# Fitting a helical minibinder to protein adenylyltransferase

The starting design is a 66-residue minibinder that lays its first helix across its target, protein adenylyltransferase.

Target sequence: MSRDIAQVVREKREEILRISASHGAHNGRVFGSVARGEAGPDSDVDFLVDMGPEHSPWFPGGLLMDLQDLLGCQVDILTEDALHWYIRDRVLEEAVPL

Starting design: QPSERTRREISYGFKNLLRLVFNNPDGEKYIDDLKYALEEAKEYLPEEKVEEFRKLYERAKEKVYQ

Folding the sequences together gives this model.
Amino acid sequence: MSRDIAQVVREKREEILRISASHGAHNGRVFGSVARGEAGPDSDVDFLVDMGPEHSPWFPGGLLMDLQDLLGCQVDILTEDALHWYIRDRVLEEAVPL
Amino acid sequence: QPSERTRREISYGFKNLLRLVFNNPDGEKYIDDLKYALEEAKEYLPEEKVEEFRKLYERAKEKVYQ
């Protein structure tokens, strides 16, 4: 049975937000192929988050590992300042709230 | 000995701080965080990996203070 990663992200929305908050992140959004409706079965899921004041020095590595375990696929997790300046406005425009 | 999961978390976090330094004109504001992360990594990463990260930290300092 092929897997629809966009559907999995929608179904697990509340757990994604809960895990993000446990790592000090908020304002979770998706960008990239999932946000554009172009995700295939092997697509990564790209998350954009805001970093709160209480986070580990390893943020967002723990969040990355937890979300990969939850979703069963590769993810990337960036904050706005971690985005390359050249693509920053495009990513922010396409990003979709969880 | 730290787990592979812990080593990957730490490596991703350090690389994220490198992105913050290199992707922003005011990236110098992240240098102290990067130094702190390097010092914490010494408790978890093998010596070879710590030395790799130390070299990257020195390059980050060169970028922001040159």

Early in that helix, binder R5 forms salt bridges with target D66 and D69. Midway, Y12 rests on target P60, G61 and L64, and the far end meets the target around A82. Binder I10 and, from the second helix, E40 lie against target W58. All structures and outcomes here are computed, so experiments might show something different.

## Round 1: G to M at position 13

The edit is predicted to make the binder less sticky. In the first helix, G13 grazes target W58 and F59. Methionine settles against W58, but binder E40 loses that ring and N24 loses its hydrogen bond to target R88, which may outweigh the gain. The starting design remains the current lead.

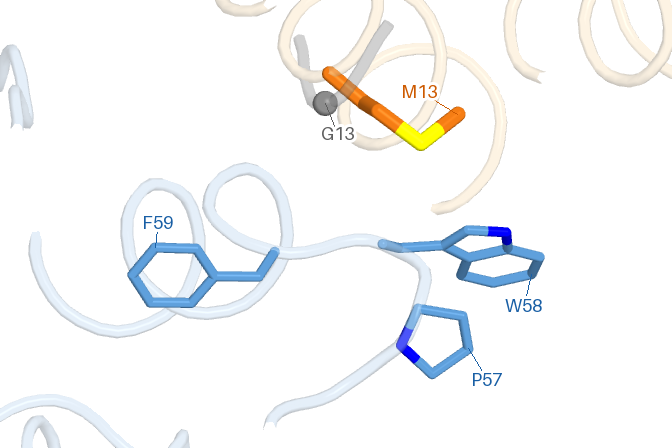
G (gray) to M (orange) at position 13, with target P57, W58 and F59 in blue. Throughout, dashed lines are the polar contacts of just the one model drawn; the description keeps to bonds found in a majority of the models.

## Round 2: R to F at position 5, A to T at position 37

The computed verdict on binding: much worse. No reliable pose emerges. Phenylalanine cannot replace the salt bridges of R5, though threonine in the second helix might also crowd target W58.

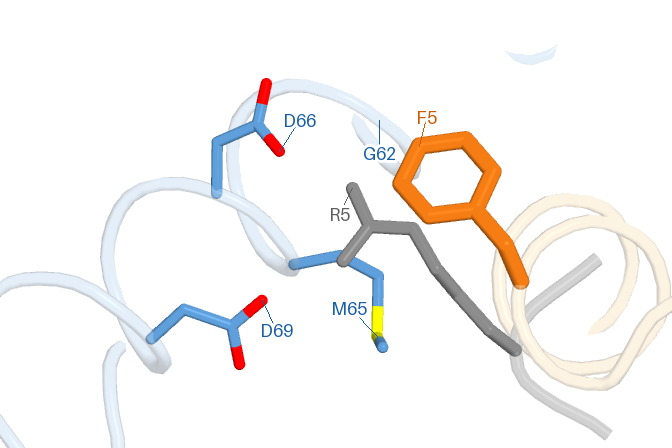
R to F at position 5, with target M65, D66 and D69.

## Round 3: L to M at position 17

After this edit, predicted affinity is about the same. Binder L17 has no stable target contact and methionine only brushes target P57, so leucine stays.

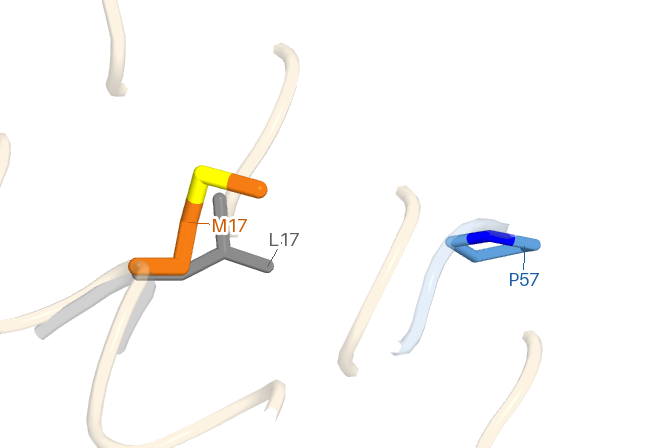
L to M at position 17, with target P57.

## Round 4: I to T at position 10, L to E at position 17

The pair renders the modelled binder less sticky, and its placement is uncertain. Threonine offers target W58 less nonpolar surface than I10 does, while glutamate puts charge where leucine may support the binder's fold.

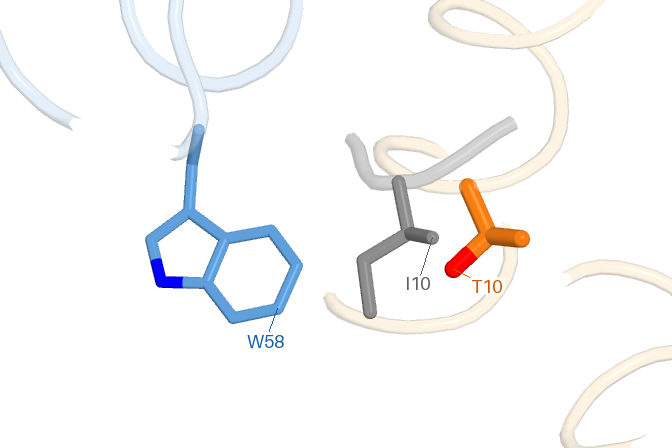
I to T at position 10, with target W58.

## Round 5: R to N at position 5, R to M at position 8

Predicted binding worsens sharply, with no dependable pose. Both arginines originally lie against target M65. Removing their charge probably suits the neighbouring acidic patch poorly.

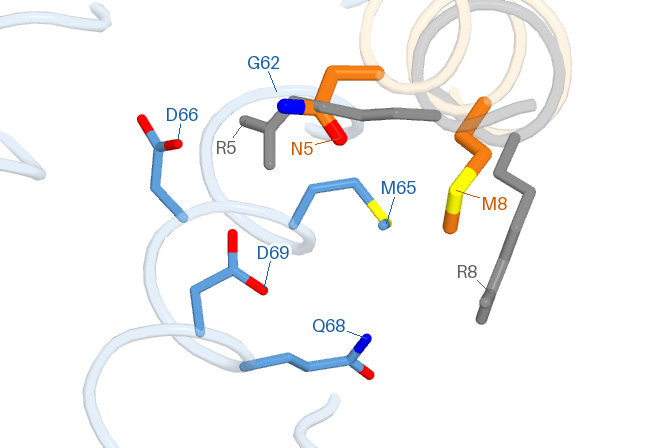
R to N at position 5 and R to M at position 8, overlaid on the earlier pose beside target M65, D66 and D69.

## Round 6: Y to W at position 12, N to D at position 24

Expected affinity is far lower, and the binder cannot be placed confidently. Y12 hydrogen-bonds to target D76 and the I77 backbone, and tryptophan lacks its hydroxyl. Loop residue N24 bonds to the backbone of target D81, an acid that might repel aspartate.

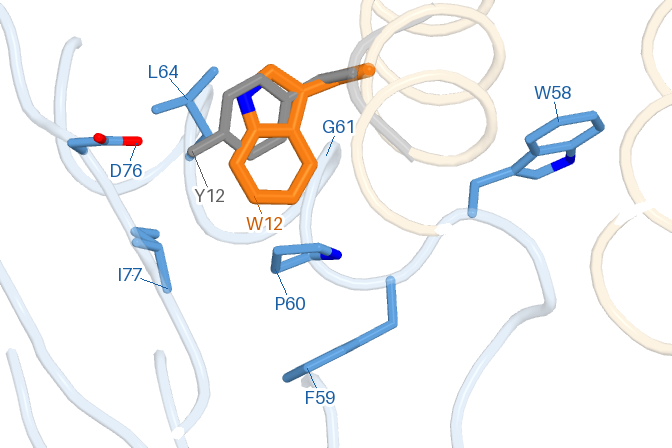
Y to W at position 12, overlaid on the earlier pose beside target P60, D76 and I77.

## Round 7: R to G at position 8, A to S at position 37

The binder is predicted to be less sticky, its pose unresolved. Glycine removes a side chain that covers target M65 and may loosen the helix, while serine adds polarity near target W58.

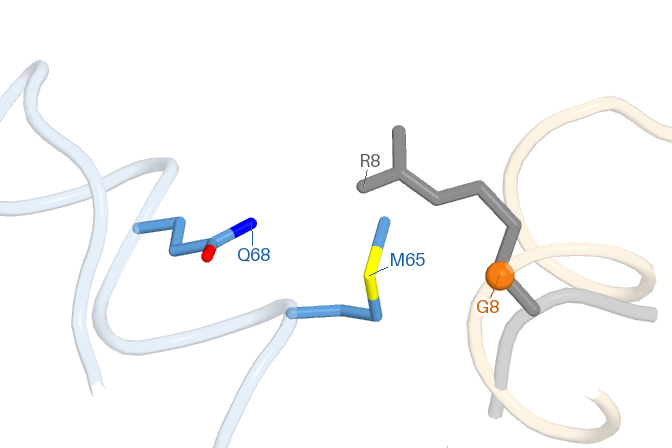
R to G at position 8, with target M65 and Q68.

## Round 8: L to K at position 20

The computed verdict on binding: improved. Late in the first helix, lysine keeps leucine's packing against target D81 and A82 and adds a salt bridge to D81, the likely source of the gain. Binder Y30 also closes onto D81. This variant becomes the current lead.

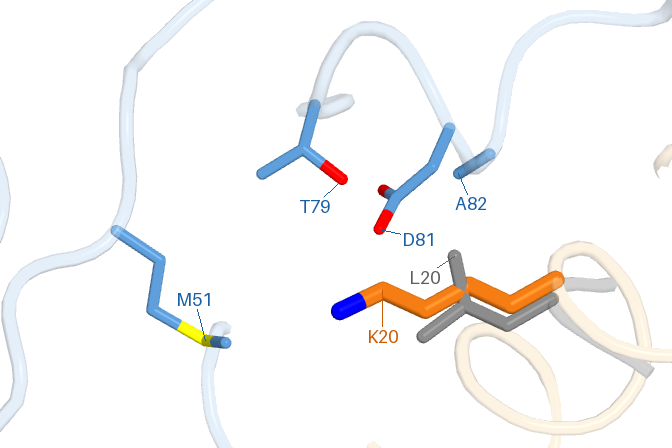
L to K at position 20, with target D81 and A82.

## Round 9: R to L at position 19, N to F at position 23

Predicted affinity falls steeply, leaving no trustworthy pose. Binder R19 lies on target L78 and A82, and N23 hydrogen-bonds to the A82 backbone. Lost charge or added bulk at the helix end could be responsible.

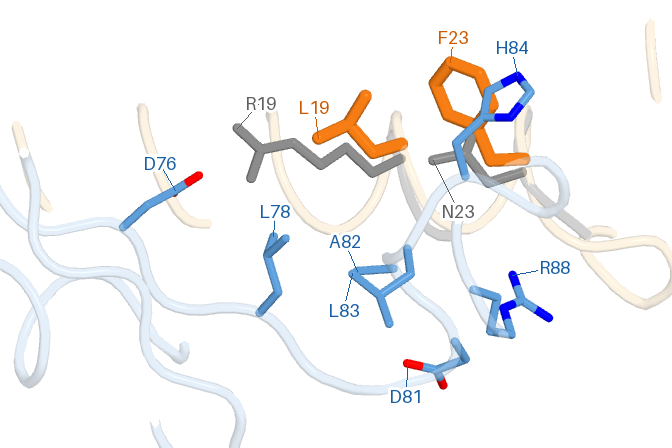
R to L at position 19 and N to F at position 23, overlaid on the earlier pose beside target L78, A82 and H84.

## Round 10: N to A at position 23, P to K at position 25

Together these make the modelled binder stickier. N23 touches target L83 and H84, whereas alanine nestles against A82 and forms a backbone-to-backbone hydrogen bond with W85. In the binder's loop, K25 reaches target W85, where proline had no lasting contact. Either edit may help, and both join the current lead.

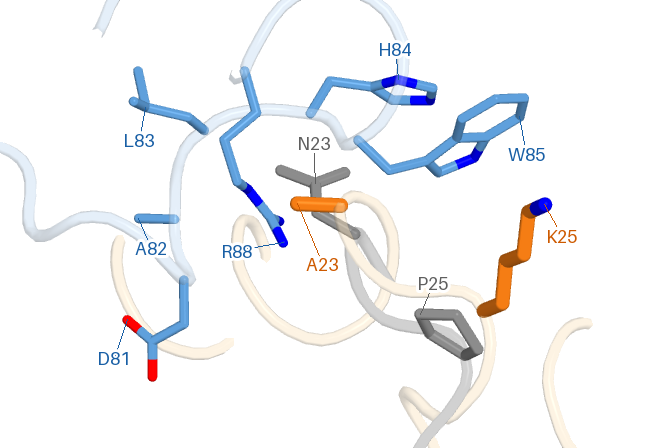
N to A at position 23 and P to K at position 25, with target A82, W85 and R88.

## Round 11: R to K at position 8

Predicted binding holds roughly steady. Both long, positive side chains rest on target M65 and seem to serve alike. The current lead keeps arginine.

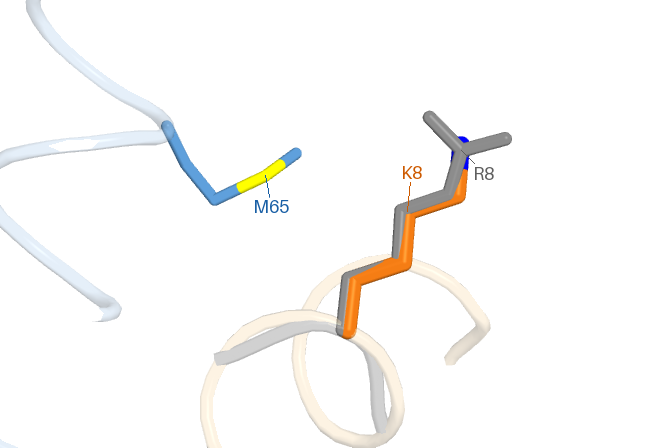
R to K at position 8, with target M65.

## Round 12: E to K at position 9, F to R at position 22

After these edits, computed affinity is far lower. Lysine retains glutamate's contacts with target G61 and G62 and adds W58, while either residue at binder position 22 only skims target H84. The contacts do not explain the loss.

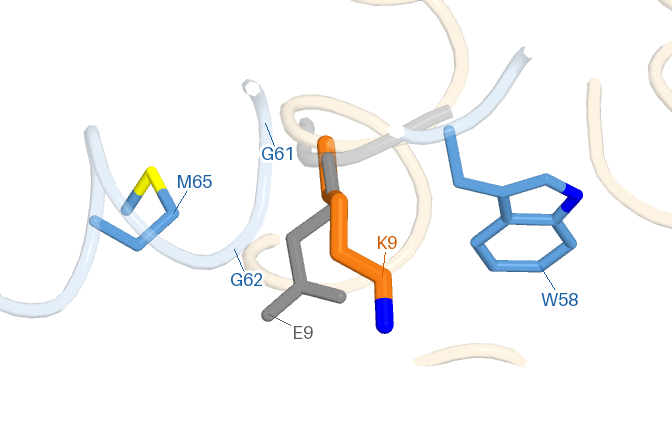
E to K at position 9, with target W58, G61 and G62.

## Round 13: A to L at position 23

The binder is expected to be far less sticky. Leucine meets target H84 instead of A82 and loses the backbone bond to W85. Binder K25 also leaves W85, and R19 loses a salt bridge it has with target D76 in the current lead. The larger side chain appears to wedge this end away.

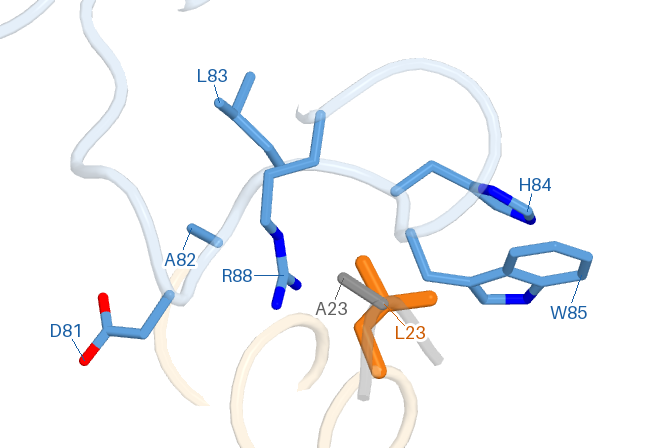
A to L at position 23, with target A82, H84 and W85.

## Round 14: Y to D at position 12, G to A at position 13

The modelled verdict on binding: much worse, with no settled pose. Aspartate removes the ring of Y12 and probably brings negative charge near target D76. Alanine's effect beside target W58 cannot be separated.

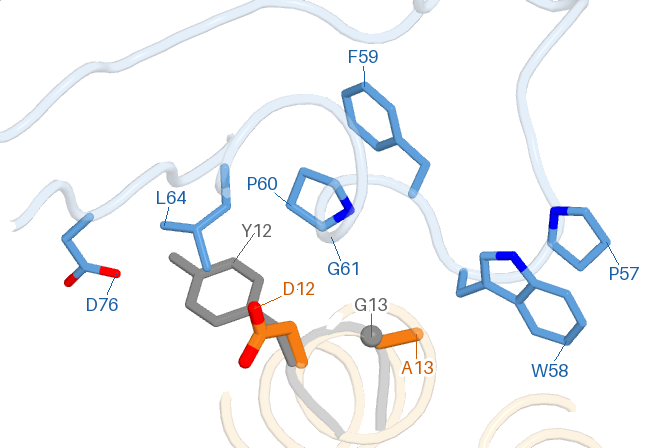
Y to D at position 12 and G to A at position 13, overlaid on the earlier pose beside target W58, P60 and D76.

## Round 15: E to A at position 9, G to M at position 13

With both edits, predicted affinity is higher. Alanine touches target W58 and G61, where glutamate touched G61 and G62. Methionine covers W58, which glycine hardly reached, and that ring gains packing from binder T6 and a hydrogen bond from E40.

Methionine alone fared worse in round 1, so a smaller neighbour one turn away may help accommodate it, although the current lead has also changed since then. Both edits are carried forward.

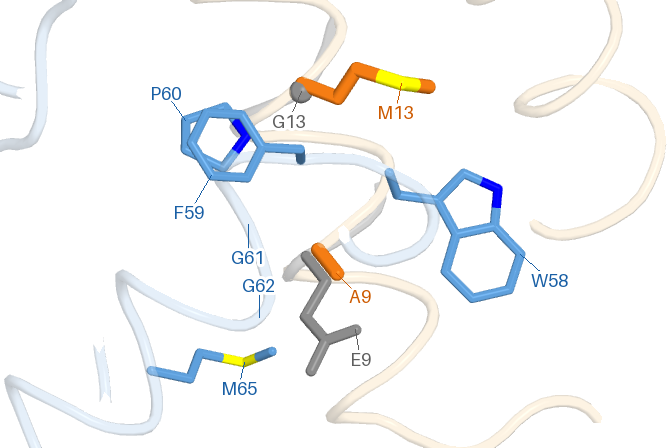
E to A at position 9 and G to M at position 13, with target W58, G61 and G62.

## Round 16: A to V at position 9, Y to R at position 12

The pair leaves the modelled binder far less sticky and without a convincing pose. Branched valine may crowd target G61, and flexible arginine may be a poor substitute for tyrosine's ring against target P60 and L64.

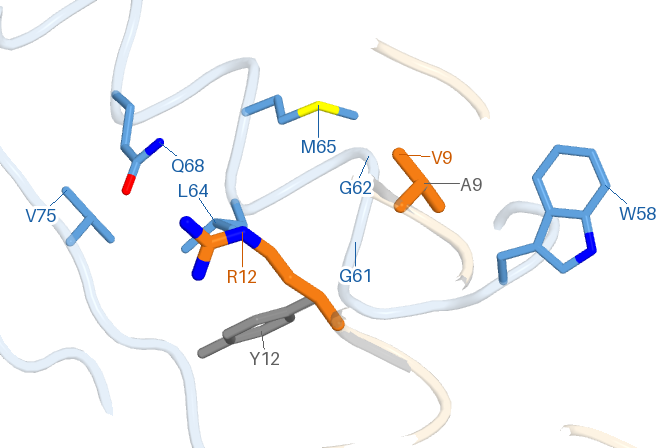
A to V at position 9 and Y to R at position 12, overlaid on the earlier pose beside target W58, G61 and L64.

## Round 17: I to K at position 10, K to R at position 20

Computed binding worsens greatly. Arginine keeps the salt bridge to target D81 and adds a hydrogen bond to T79, though binder Y30 loses its packing on D81. K10 still touches target W58, but binder E40 and Y44 let go of it. Charge may disrupt the ring's surroundings, though neither edit is tested alone.

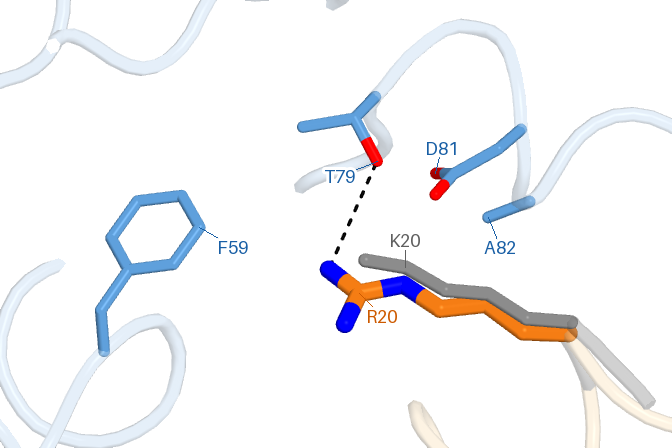
K to R at position 20, with target T79, D81 and A82.

## Round 18: M to Y at position 13, N to V at position 16

Expected affinity is much lower, and the pose is uncertain. Rigid tyrosine may fit target W58 less well than methionine. Valine, replacing asparagine beside target P60, brings branching that may sit awkwardly there.

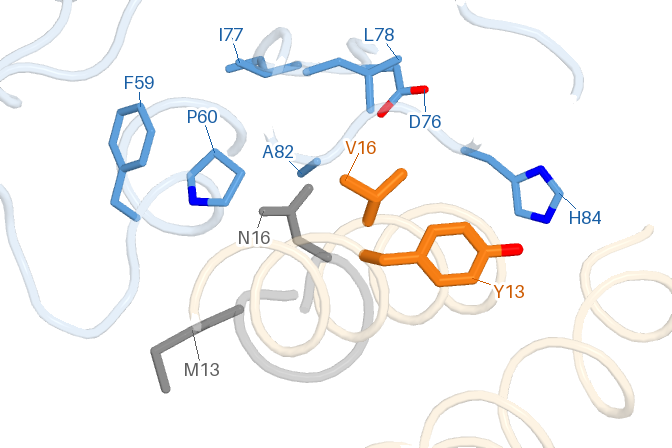
M to Y at position 13 and N to V at position 16, with target F59, P60 and L78.

## Round 19: N to F at position 16, F to Y at position 22

These edits are predicted to make the binder stickier. N16 touches only target P60, whereas phenylalanine spans P60, L78, T79 and A82. Binder position 22 still just grazes target H84, so the broader packing is a plausible but unisolated cause. Both edits are kept.

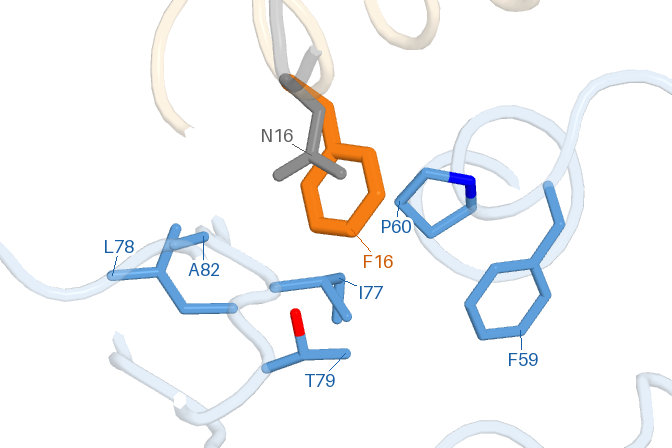
N to F at position 16, with target P60, L78, T79 and A82.

## The resulting design

The round 19 design is the best overall, with a confidently modelled interface and far better predicted binding than the start. It carries the new residues A9, M13, F16, K20, Y22, A23 and K25.

Final sequence: QPSERTRRAISYMFKFLLRKVYANKDGEKYIDDLKYALEEAKEYLPEEKVEEFRKLYERAKEKVYQ

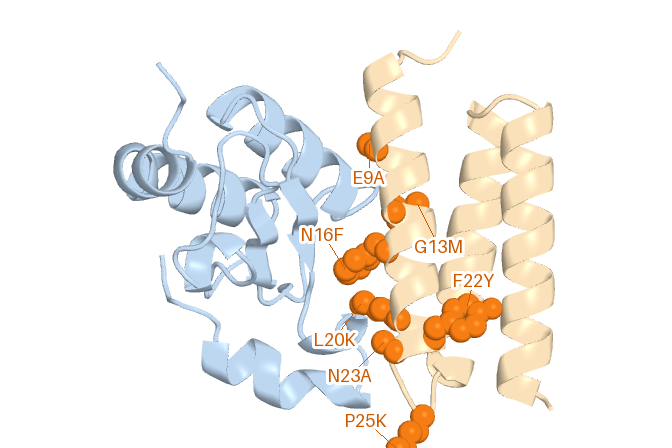
The final complex, with the target pale blue, the binder pale orange and side chains changed from the start as orange spheres.

## What this target wants

The predictions favor a helix with positive charge near both ends: R5 facing target D66 and D69, R19 facing D76, and K20 facing D81. At binder position 8, arginine or lysine suits target M65.

In the middle they favor aromatic rings, with binder Y12 supplying packing and hydrogen bonds and F16 covering target P60 and L78. Target W58 is best served by nonpolar I10 and M13, with small A9 alongside and E40 and Y44 contributing from the second helix. At binder position 23, alanine appears to let the backbone approach target W85, with K25 resting on that residue.

The predictions disfavor bulk at position 23. Replacing R5 or Y12, or making position 10 polar, also looks unfavorable, although that evidence comes entirely from paired edits.